# A minibinder on the strands of an LppA-like lipoprotein

Target, a bacterial LppA-like lipoprotein: MRTSPAALLPVLVASALLGGCSAPGGLDPAEARDRFTTVLDDTQNEVGGEWENVDDPTARNCTIPLFVDGTRYPALRLADAPRDASEAAAAVTEYWQGLDYRVDSTAVGDVTELQGSGRGEVLVFRVSDDGMTLQGESECRPD

Starting binder, 65 residues: DPFRRIILLELENGTIVVFTDDEEFEEYVEEVEEASKKANKRRKRVLKMLYKMQKERYEKYKKRQ

Folding the sequences together gives this model.
């Protein structure tokens, strides 16, 4: 928790009765982006291989329920095909489940697609003999 | 030679690459070109993979109609 100096609190009241952190509702968009991209970077390390990060740096607008404007960030990472696509998919599945993401697996032709859901993030891993992709979006957070 | 020529290039990410002669620079250019070709080949393969996925999804959608 980033501790606010007591002088920054209105009327200098800092107590457990106020509860929570000094930031409204949790992470700001940049912090949510950092958490999200750390998961992707670590996923790339779990799978191995030579990855190219080609993230679009442009933030995306999003809406949080009851019409609250927010911001989230996309990411896209590419790699050559792994030696064993099934092992790569299993490694990603195990890693994401260990972080408490729900993992759904779908076959689309010869491509295995894993979708990780949790923390308001979307994670997608794809693998085939043609290569791997890792992409998603960070949690939508208020501006 | 008491003074060597040192040429510095600052890349967009802040990385500084140092060259002491033209041969080092030419080697760097060749490495960049090979890395670029490798990246383009990877991107083409990935695009093909994604295109095949979309065709497969479309064909399944048509069968449900």

The site lay across the target's strands and adjoining loops. Its hydrophobic residues included Leu76, Leu78, Val108, Val111, Val122 and Val124, and its charged ones Glu52, Asp56, Asp80, Asp110, Arg126 and Asp130. The starting binder docked mainly through its third helix.

All structures and all effects on binding were computed, not measured. Each design was compared with the reference, the best design up to that point.

## The third helix, near target Leu78

The first design carried V46I, where binder Val46 had packed against target Leu78 and Thr133. For binding to the target, the mutation was predicted to be beneficial. Isoleucine kept the same partners, and its extra carbon probably filled the space between them better. This design became the reference.

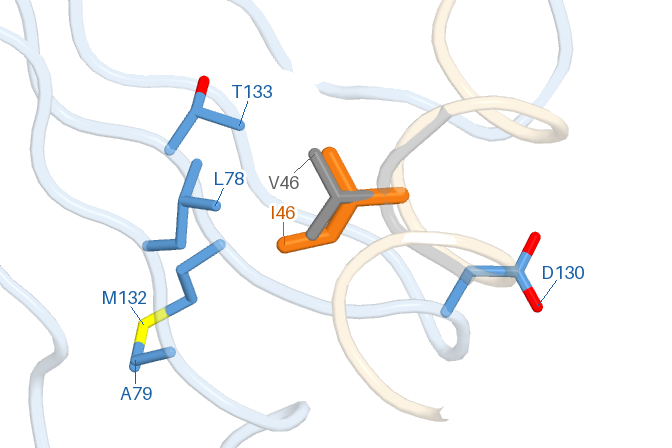
V46I beside target Leu78 and Thr133, with the old side chain gray, the new one orange and target residues blue. Dashes in these pictures mark polar contacts in a single prediction; the text goes by what most predictions agree on, which may be fewer bonds.

R43Q replaced binder Arg43, which had formed a salt bridge with target Glu52. The mutation strengthened the predicted interaction greatly. Glutamine hydrogen-bonded to Glu52, while in the binder's first helix Phe3 gained packing on target Leu76 and Leu78, and Arg4 on target Asp56. The shorter, neutral side chain may have let that helix settle against the target. R43Q was carried forward.

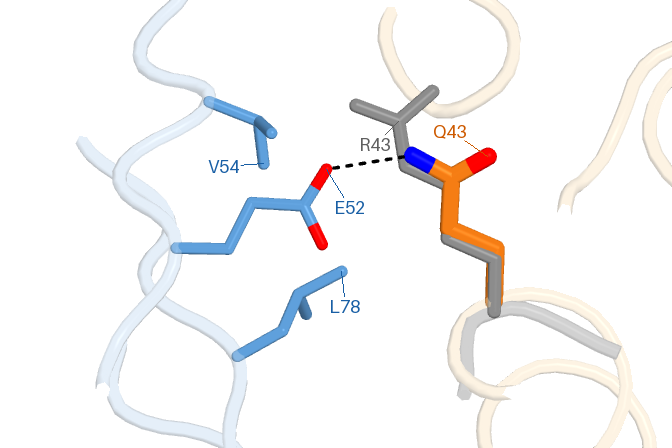
R43Q with target Glu52, Val54 and Leu78.

## The first helix, the following loop and their surroundings

I7Y enlarged binder Ile7, which had rested on target Leu76. With this mutation, the complex was expected to be about as stable as before. Tyrosine packed on target Asp56, Pro74 and Leu76 and hydrogen-bonded to the Asp56 backbone. The ring evidently fitted, but its added contacts brought no clear gain, and Ile7 stayed.

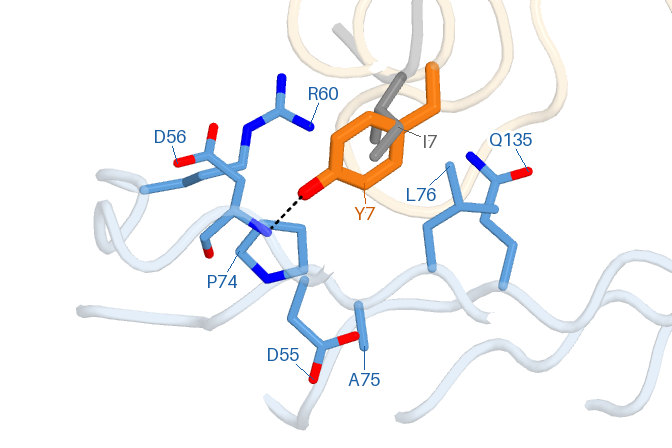
I7Y with target Asp56, Pro74 and Leu76.

G14W altered the binder's loop, where the Gly14 backbone had hydrogen-bonded to target Glu137. Predicted binding was worse than that of the reference. Tryptophan reached target Val122 and Val124, but the backbone bond disappeared, as did contacts from binder Phe3, Arg4 and Leu8. The loop may have needed glycine's small size or backbone freedom, and Gly14 was retained.

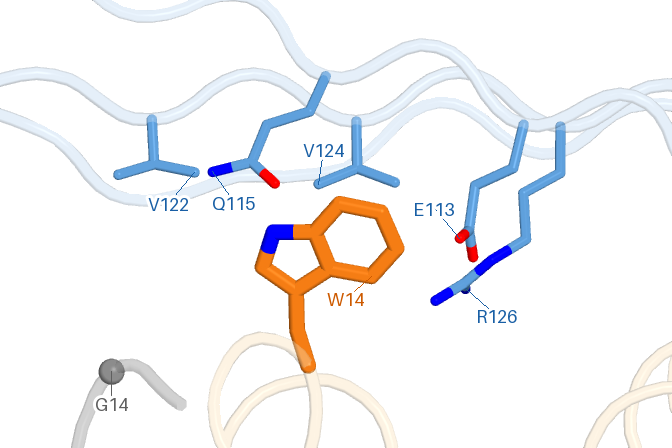
G14W near target Val122 and Val124, with the old binder laid onto the new pose.

The next design combined L8S with M53L in the third helix. Binder Leu8 had packed on target Arg60, and Met53 on target Val108, Val111, Glu113 and Arg126. Together, the mutations were computed to be beneficial. Ser8 only grazed Arg60, and Leu53 kept all the old partners except Glu113. Binder Met49 gained contacts with target Arg126, Val127 and Gly131, suggesting that the helix sat more snugly. Neither mutation could be credited alone, and both entered the reference.

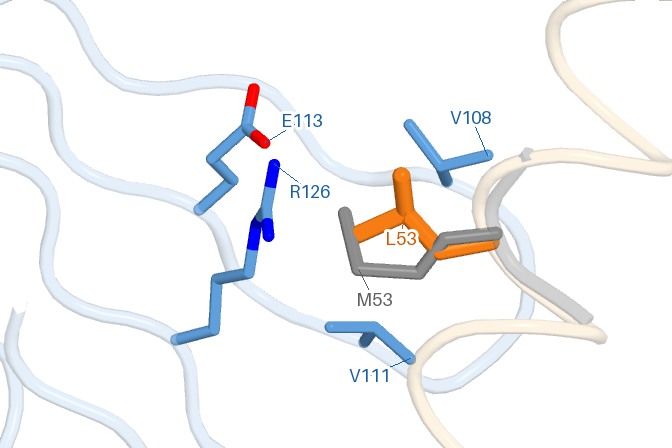
M53L with target Val108, Val111, Glu113 and Arg126.

R4N shortened binder Arg4, which had lain against target Asp56 and formed a salt bridge with it. The mutation weakened the modelled interaction. Asparagine scarcely reached Asp56, probably lacking both the length and the charge to engage it. Arg4 was kept.

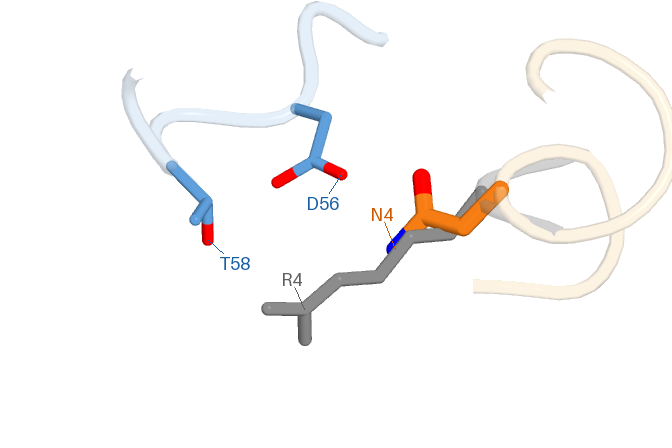
R4N with target Asp56 and Thr58.

I46Q and K52R were made together in the third helix. Binder Ile46 had packed on target Leu78 and Thr133, and Lys52 had formed salt bridges with target Asp110 and Asp130. The resulting complex was predicted to be much less stable. Arg52 kept those bridges, while Gln46 still touched Leu78 and hydrogen-bonded to Thr133 and the backbone of target Ala79 and Met132. Binder Phe3, Arg4 and Gln43 lost contacts. The cost of burying a polar amide at 46 was a plausible cause, though neither mutation was tested alone. Both were dropped.

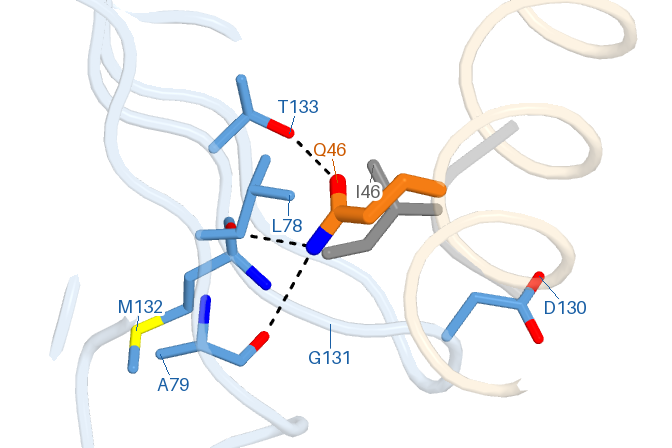
I46Q with target Leu78, Ala79, Met132 and Thr133.

L11H changed binder Leu11, a loop residue that had packed on target Gly136. Computed binding was far worse than that of the reference. Histidine made only glancing contact with target Val124, Gln135 and Glu137, and binder Met49 lost target Arg126 and Val127. The polar ring seemed unable to lie against the strand as leucine had, so Leu11 remained.

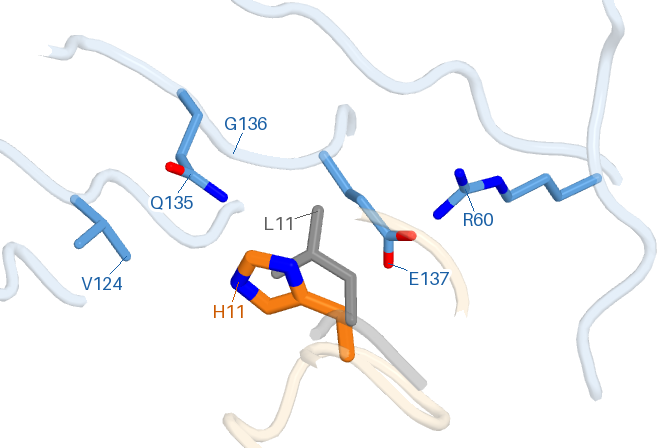
L11H with target Val124, Gln135, Gly136 and Glu137.

I6Q replaced binder Ile6, which had no persistent contact with the target. For predicted binding, it was detrimental. Gln6 made a backbone hydrogen bond with target Gln135, but the salt bridges from binder Arg4 to target Asp56 and from binder Glu10 to target Arg126 were lost, and Leu11 shifted from target Gly136 to Val122. Ile6 may have helped position this segment, and it was kept.

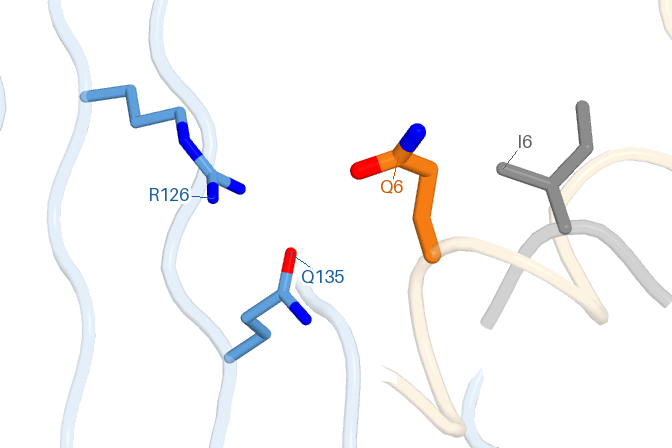
I6Q with target Arg126 and Gln135.

## The C-terminus and the loop over target Gly136

R64S changed the binder's penultimate residue, which had made no lasting contact with the target. The mutation strengthened the predicted interaction. Serine made no lasting contact either. Elsewhere, binder Phe3 gained target Val54, and Ile7 gained packing on target Asp56 and a backbone hydrogen bond with Gln135. Target Arg126 lost its contacts with binder Glu10 and Leu53, and its like-charge proximity to binder Arg57. The contacts did not explain how so distant a mutation acted. This design became the reference.

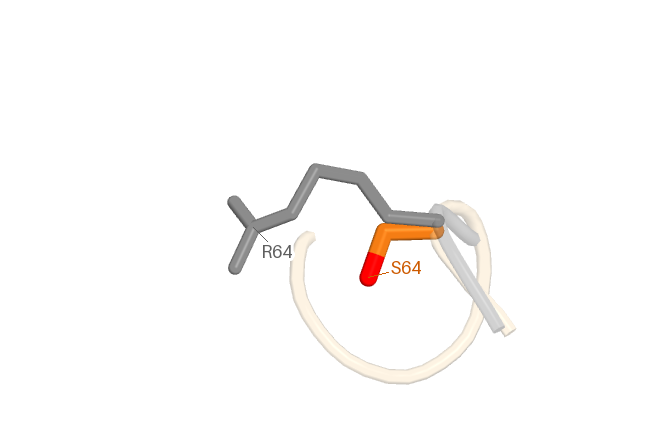
R64S, with no target residue close enough to be drawn.

L11H was tried again in this background, where binder Leu11 packed on target Val122, Val124, Gln135 and Gly136 and made a backbone hydrogen bond with Arg60. With histidine, the complex was expected to be far less stable. His11 merely brushed target Arg60 and Glu137, and the new contacts of binder Phe3 and Ile7 vanished. Leucine probably anchored the loop on this partly hydrophobic patch, and it stayed.

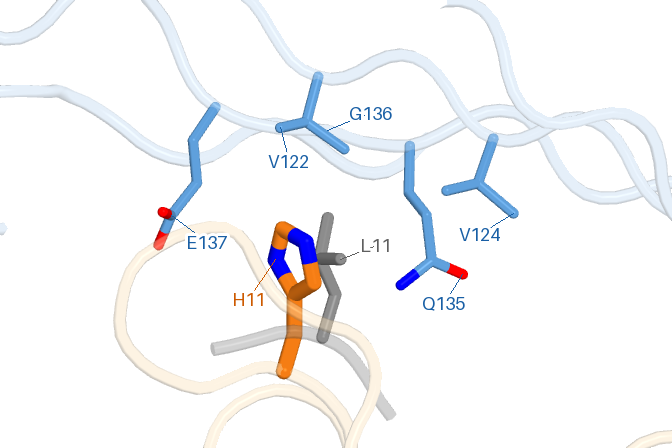
L11H with target Val122, Val124, Gln135 and Gly136.

L11F put a nonpolar ring in place of the same leucine. Predicted binding was much worse than that of the reference. Phenylalanine covered the same target patch and reached Glu137, but the backbone bond to Arg60 was gone. Binder Ile7 lost target Asp56 and Gln135, and Ile16 lost target Glu113. Taken with histidine, this suggested that the site needed leucine's shape as well as its hydrophobicity. The mutation was dropped.

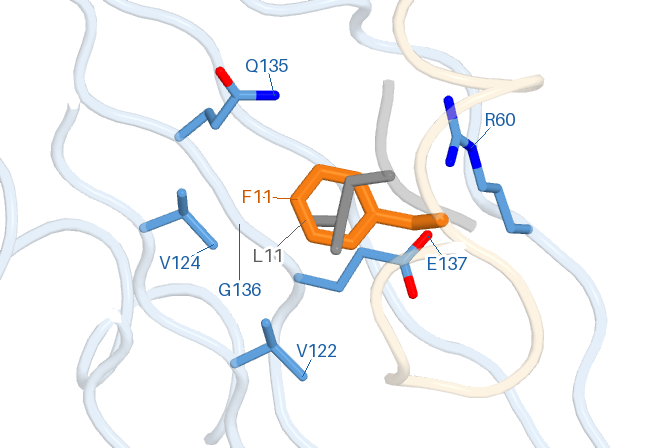
L11F with target Arg60, Val122, Val124, Gly136 and Glu137.

E12L replaced binder Glu12, which had only skirted target Arg60 and Glu137. It was computed to be detrimental to binding. Leucine was just as peripheral, while binder Phe3, Ile7 and Ile16 lost contacts. An exposed hydrophobic side chain probably had little to offer here, and Glu12 was retained.

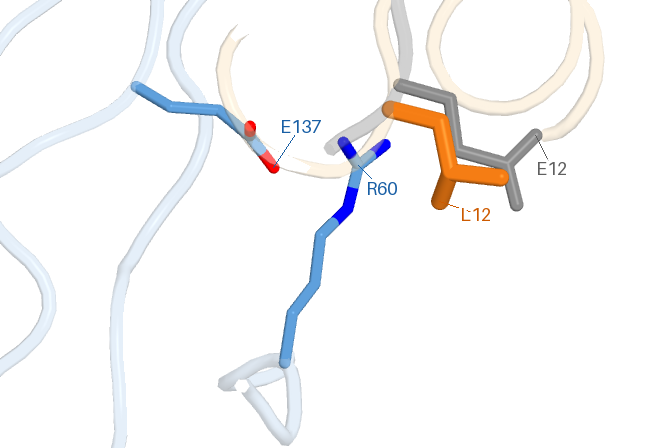
E12L with target Arg60 and Glu137.

Another design paired R4N with L11H. Binder Arg4 now only grazed target Asp56 and Thr58, while Leu11 lay on the patch around target Val124 and Gly136. The pair weakened the modelled interaction greatly. Asn4 packed on Asp56, but His11 hardly met target Val124 and Gln135. L11H had been similarly costly alone in this background, so it could have accounted for the loss. Neither mutation was kept.

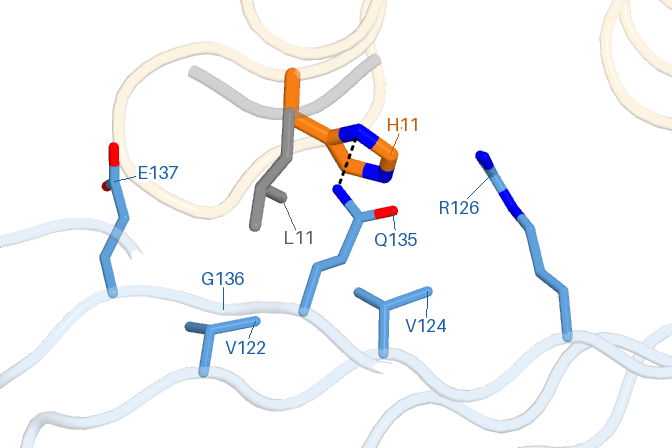
L11H with target Val122, Val124, Gln135 and Gly136.

## Around target Asp80, Glu52 and Asp56

R45L replaced binder Arg45, which had formed a salt bridge with target Asp80 and packed on Asp130. The complex with leucine was predicted to be far less stable. Leu45 still touched Asp130 but could not pair with Asp80, and binder Ile7 and Leu11 lost contacts. A hydrocarbon side chain seemed a poor match for these acidic neighbors, so Arg45 stayed.

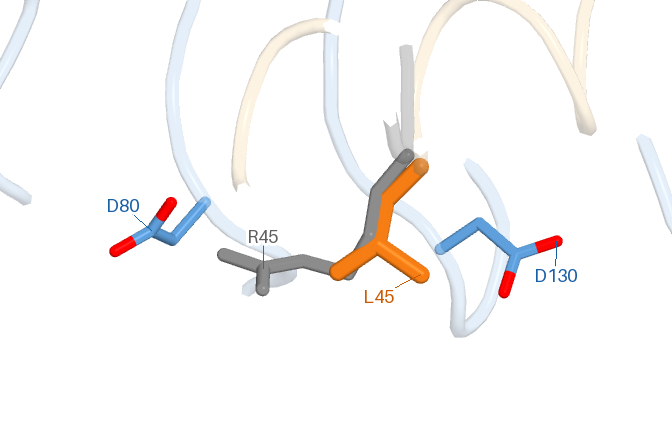
R45L with target Asp80 and Asp130.

R45Q put a polar, neutral residue in place of the same arginine. Expected binding fell far below that of the reference. Glutamine hydrogen-bonded to target Asp130, but the Asp80 bridge was again missing. The two substitutions together pointed to a need for arginine's charge and reach, and the reference was unchanged.

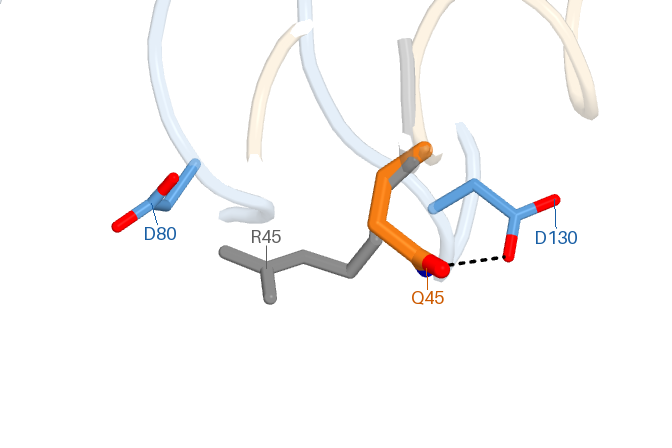
R45Q with target Asp80 and Asp130.

R42E reversed the charge of binder Arg42, which had formed salt bridges with target Glu52 and Asp80 and packed on Ala79 and Asp80. For predicted binding, this was strongly detrimental. Glutamate sat close to both acids, probably turning attraction into repulsion, and binder Phe3 and Ile7 also lost packing. Arg42 was kept.

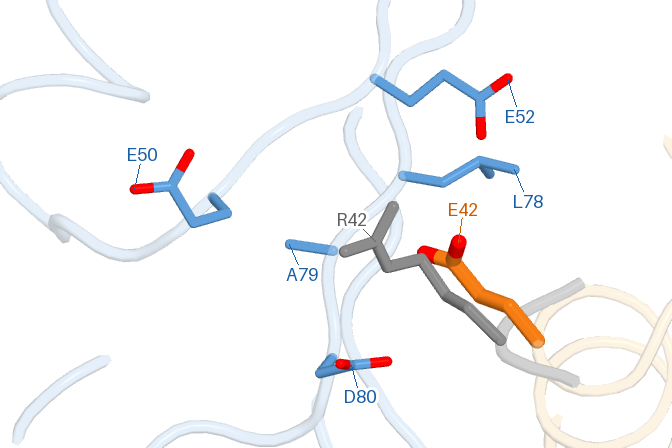
R42E with target Glu52, Ala79 and Asp80.

R4N was also combined with Y58F. Binder Arg4 had lightly touched target Asp56 and Thr58, and Tyr58 had no steady partner on the target. The mutations weakened the computed interaction. Asn4 packed on Asp56 and Phe58 stayed out of the interface, while binder Phe3 lost target Val54 and Ile7 lost target Asp56 and Gln135. The result matched the earlier loss with R4N alone, though Y58F may have contributed. Both were dropped.

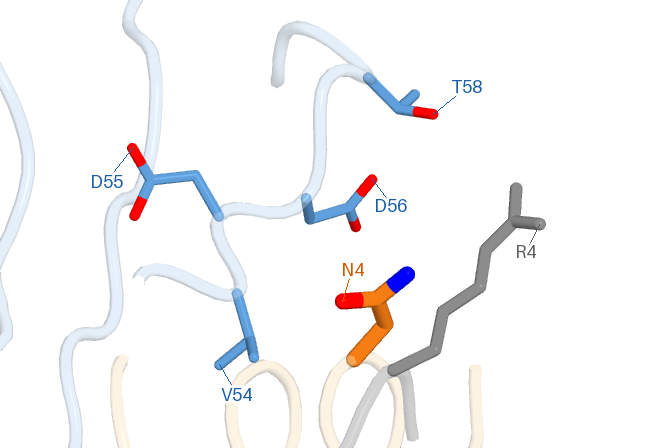
R4N with target Val54, Asp56 and Thr58.

## What the predictions favor

The best design carried L8S, R43Q, V46I, M53L and R64S. It was predicted to bind far better than the starting binder, with a confidently modelled interface.

Its sequence: DPFRRIISLELENGTIVVFTDDEEFEEYVEEVEEASKKANKRQKRILKMLYKLQKERYEKYKKSQ

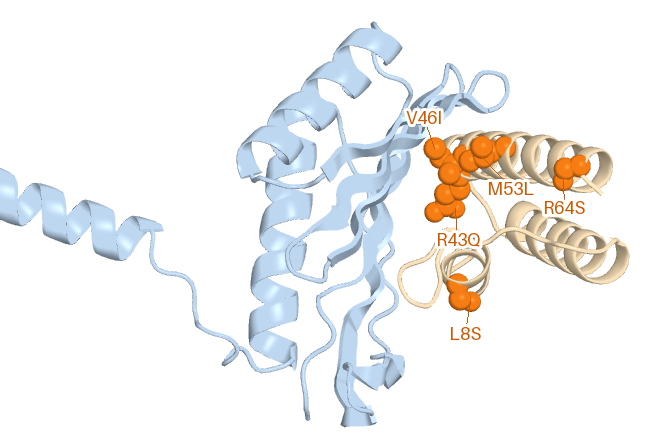
The whole final complex, with the target pale blue, the binder pale orange and side chains that differ from the start as orange spheres.

The predictions favored a hydrophobic face on the binder's third helix, with isoleucine at 46 against target Leu78 and Thr133, and Met49 and Leu53 around target Val111. Beside it, they favored positive charge toward the target's acids: binder Arg42 at Glu52 and Asp80, and Arg45 at Asp80. Binder Lys48 and Lys52 also paired with target Asp130, and Arg57 with Glu113, though their importance was not isolated. Position 43 did better with neutral glutamine, even next to target Glu52.

A second contact region came from the binder's first helix and loop, with Phe3 and Ile7 on target Leu76, Leu11 over target Val122, Val124 and Gly136, and Gly14 hydrogen-bonded to target Glu137. The models preferred keeping binder Arg4, Ile6 and Glu12 around these anchors.

The changes to avoid, by these predictions, were rings at binder position 11, bulk at 14, neutral residues at 45, an acid at 42 and probably a polar side chain at 46. New contacts at a mutated residue often failed to improve predicted binding, so the target appeared to favor side chains that let both regions sit against it together.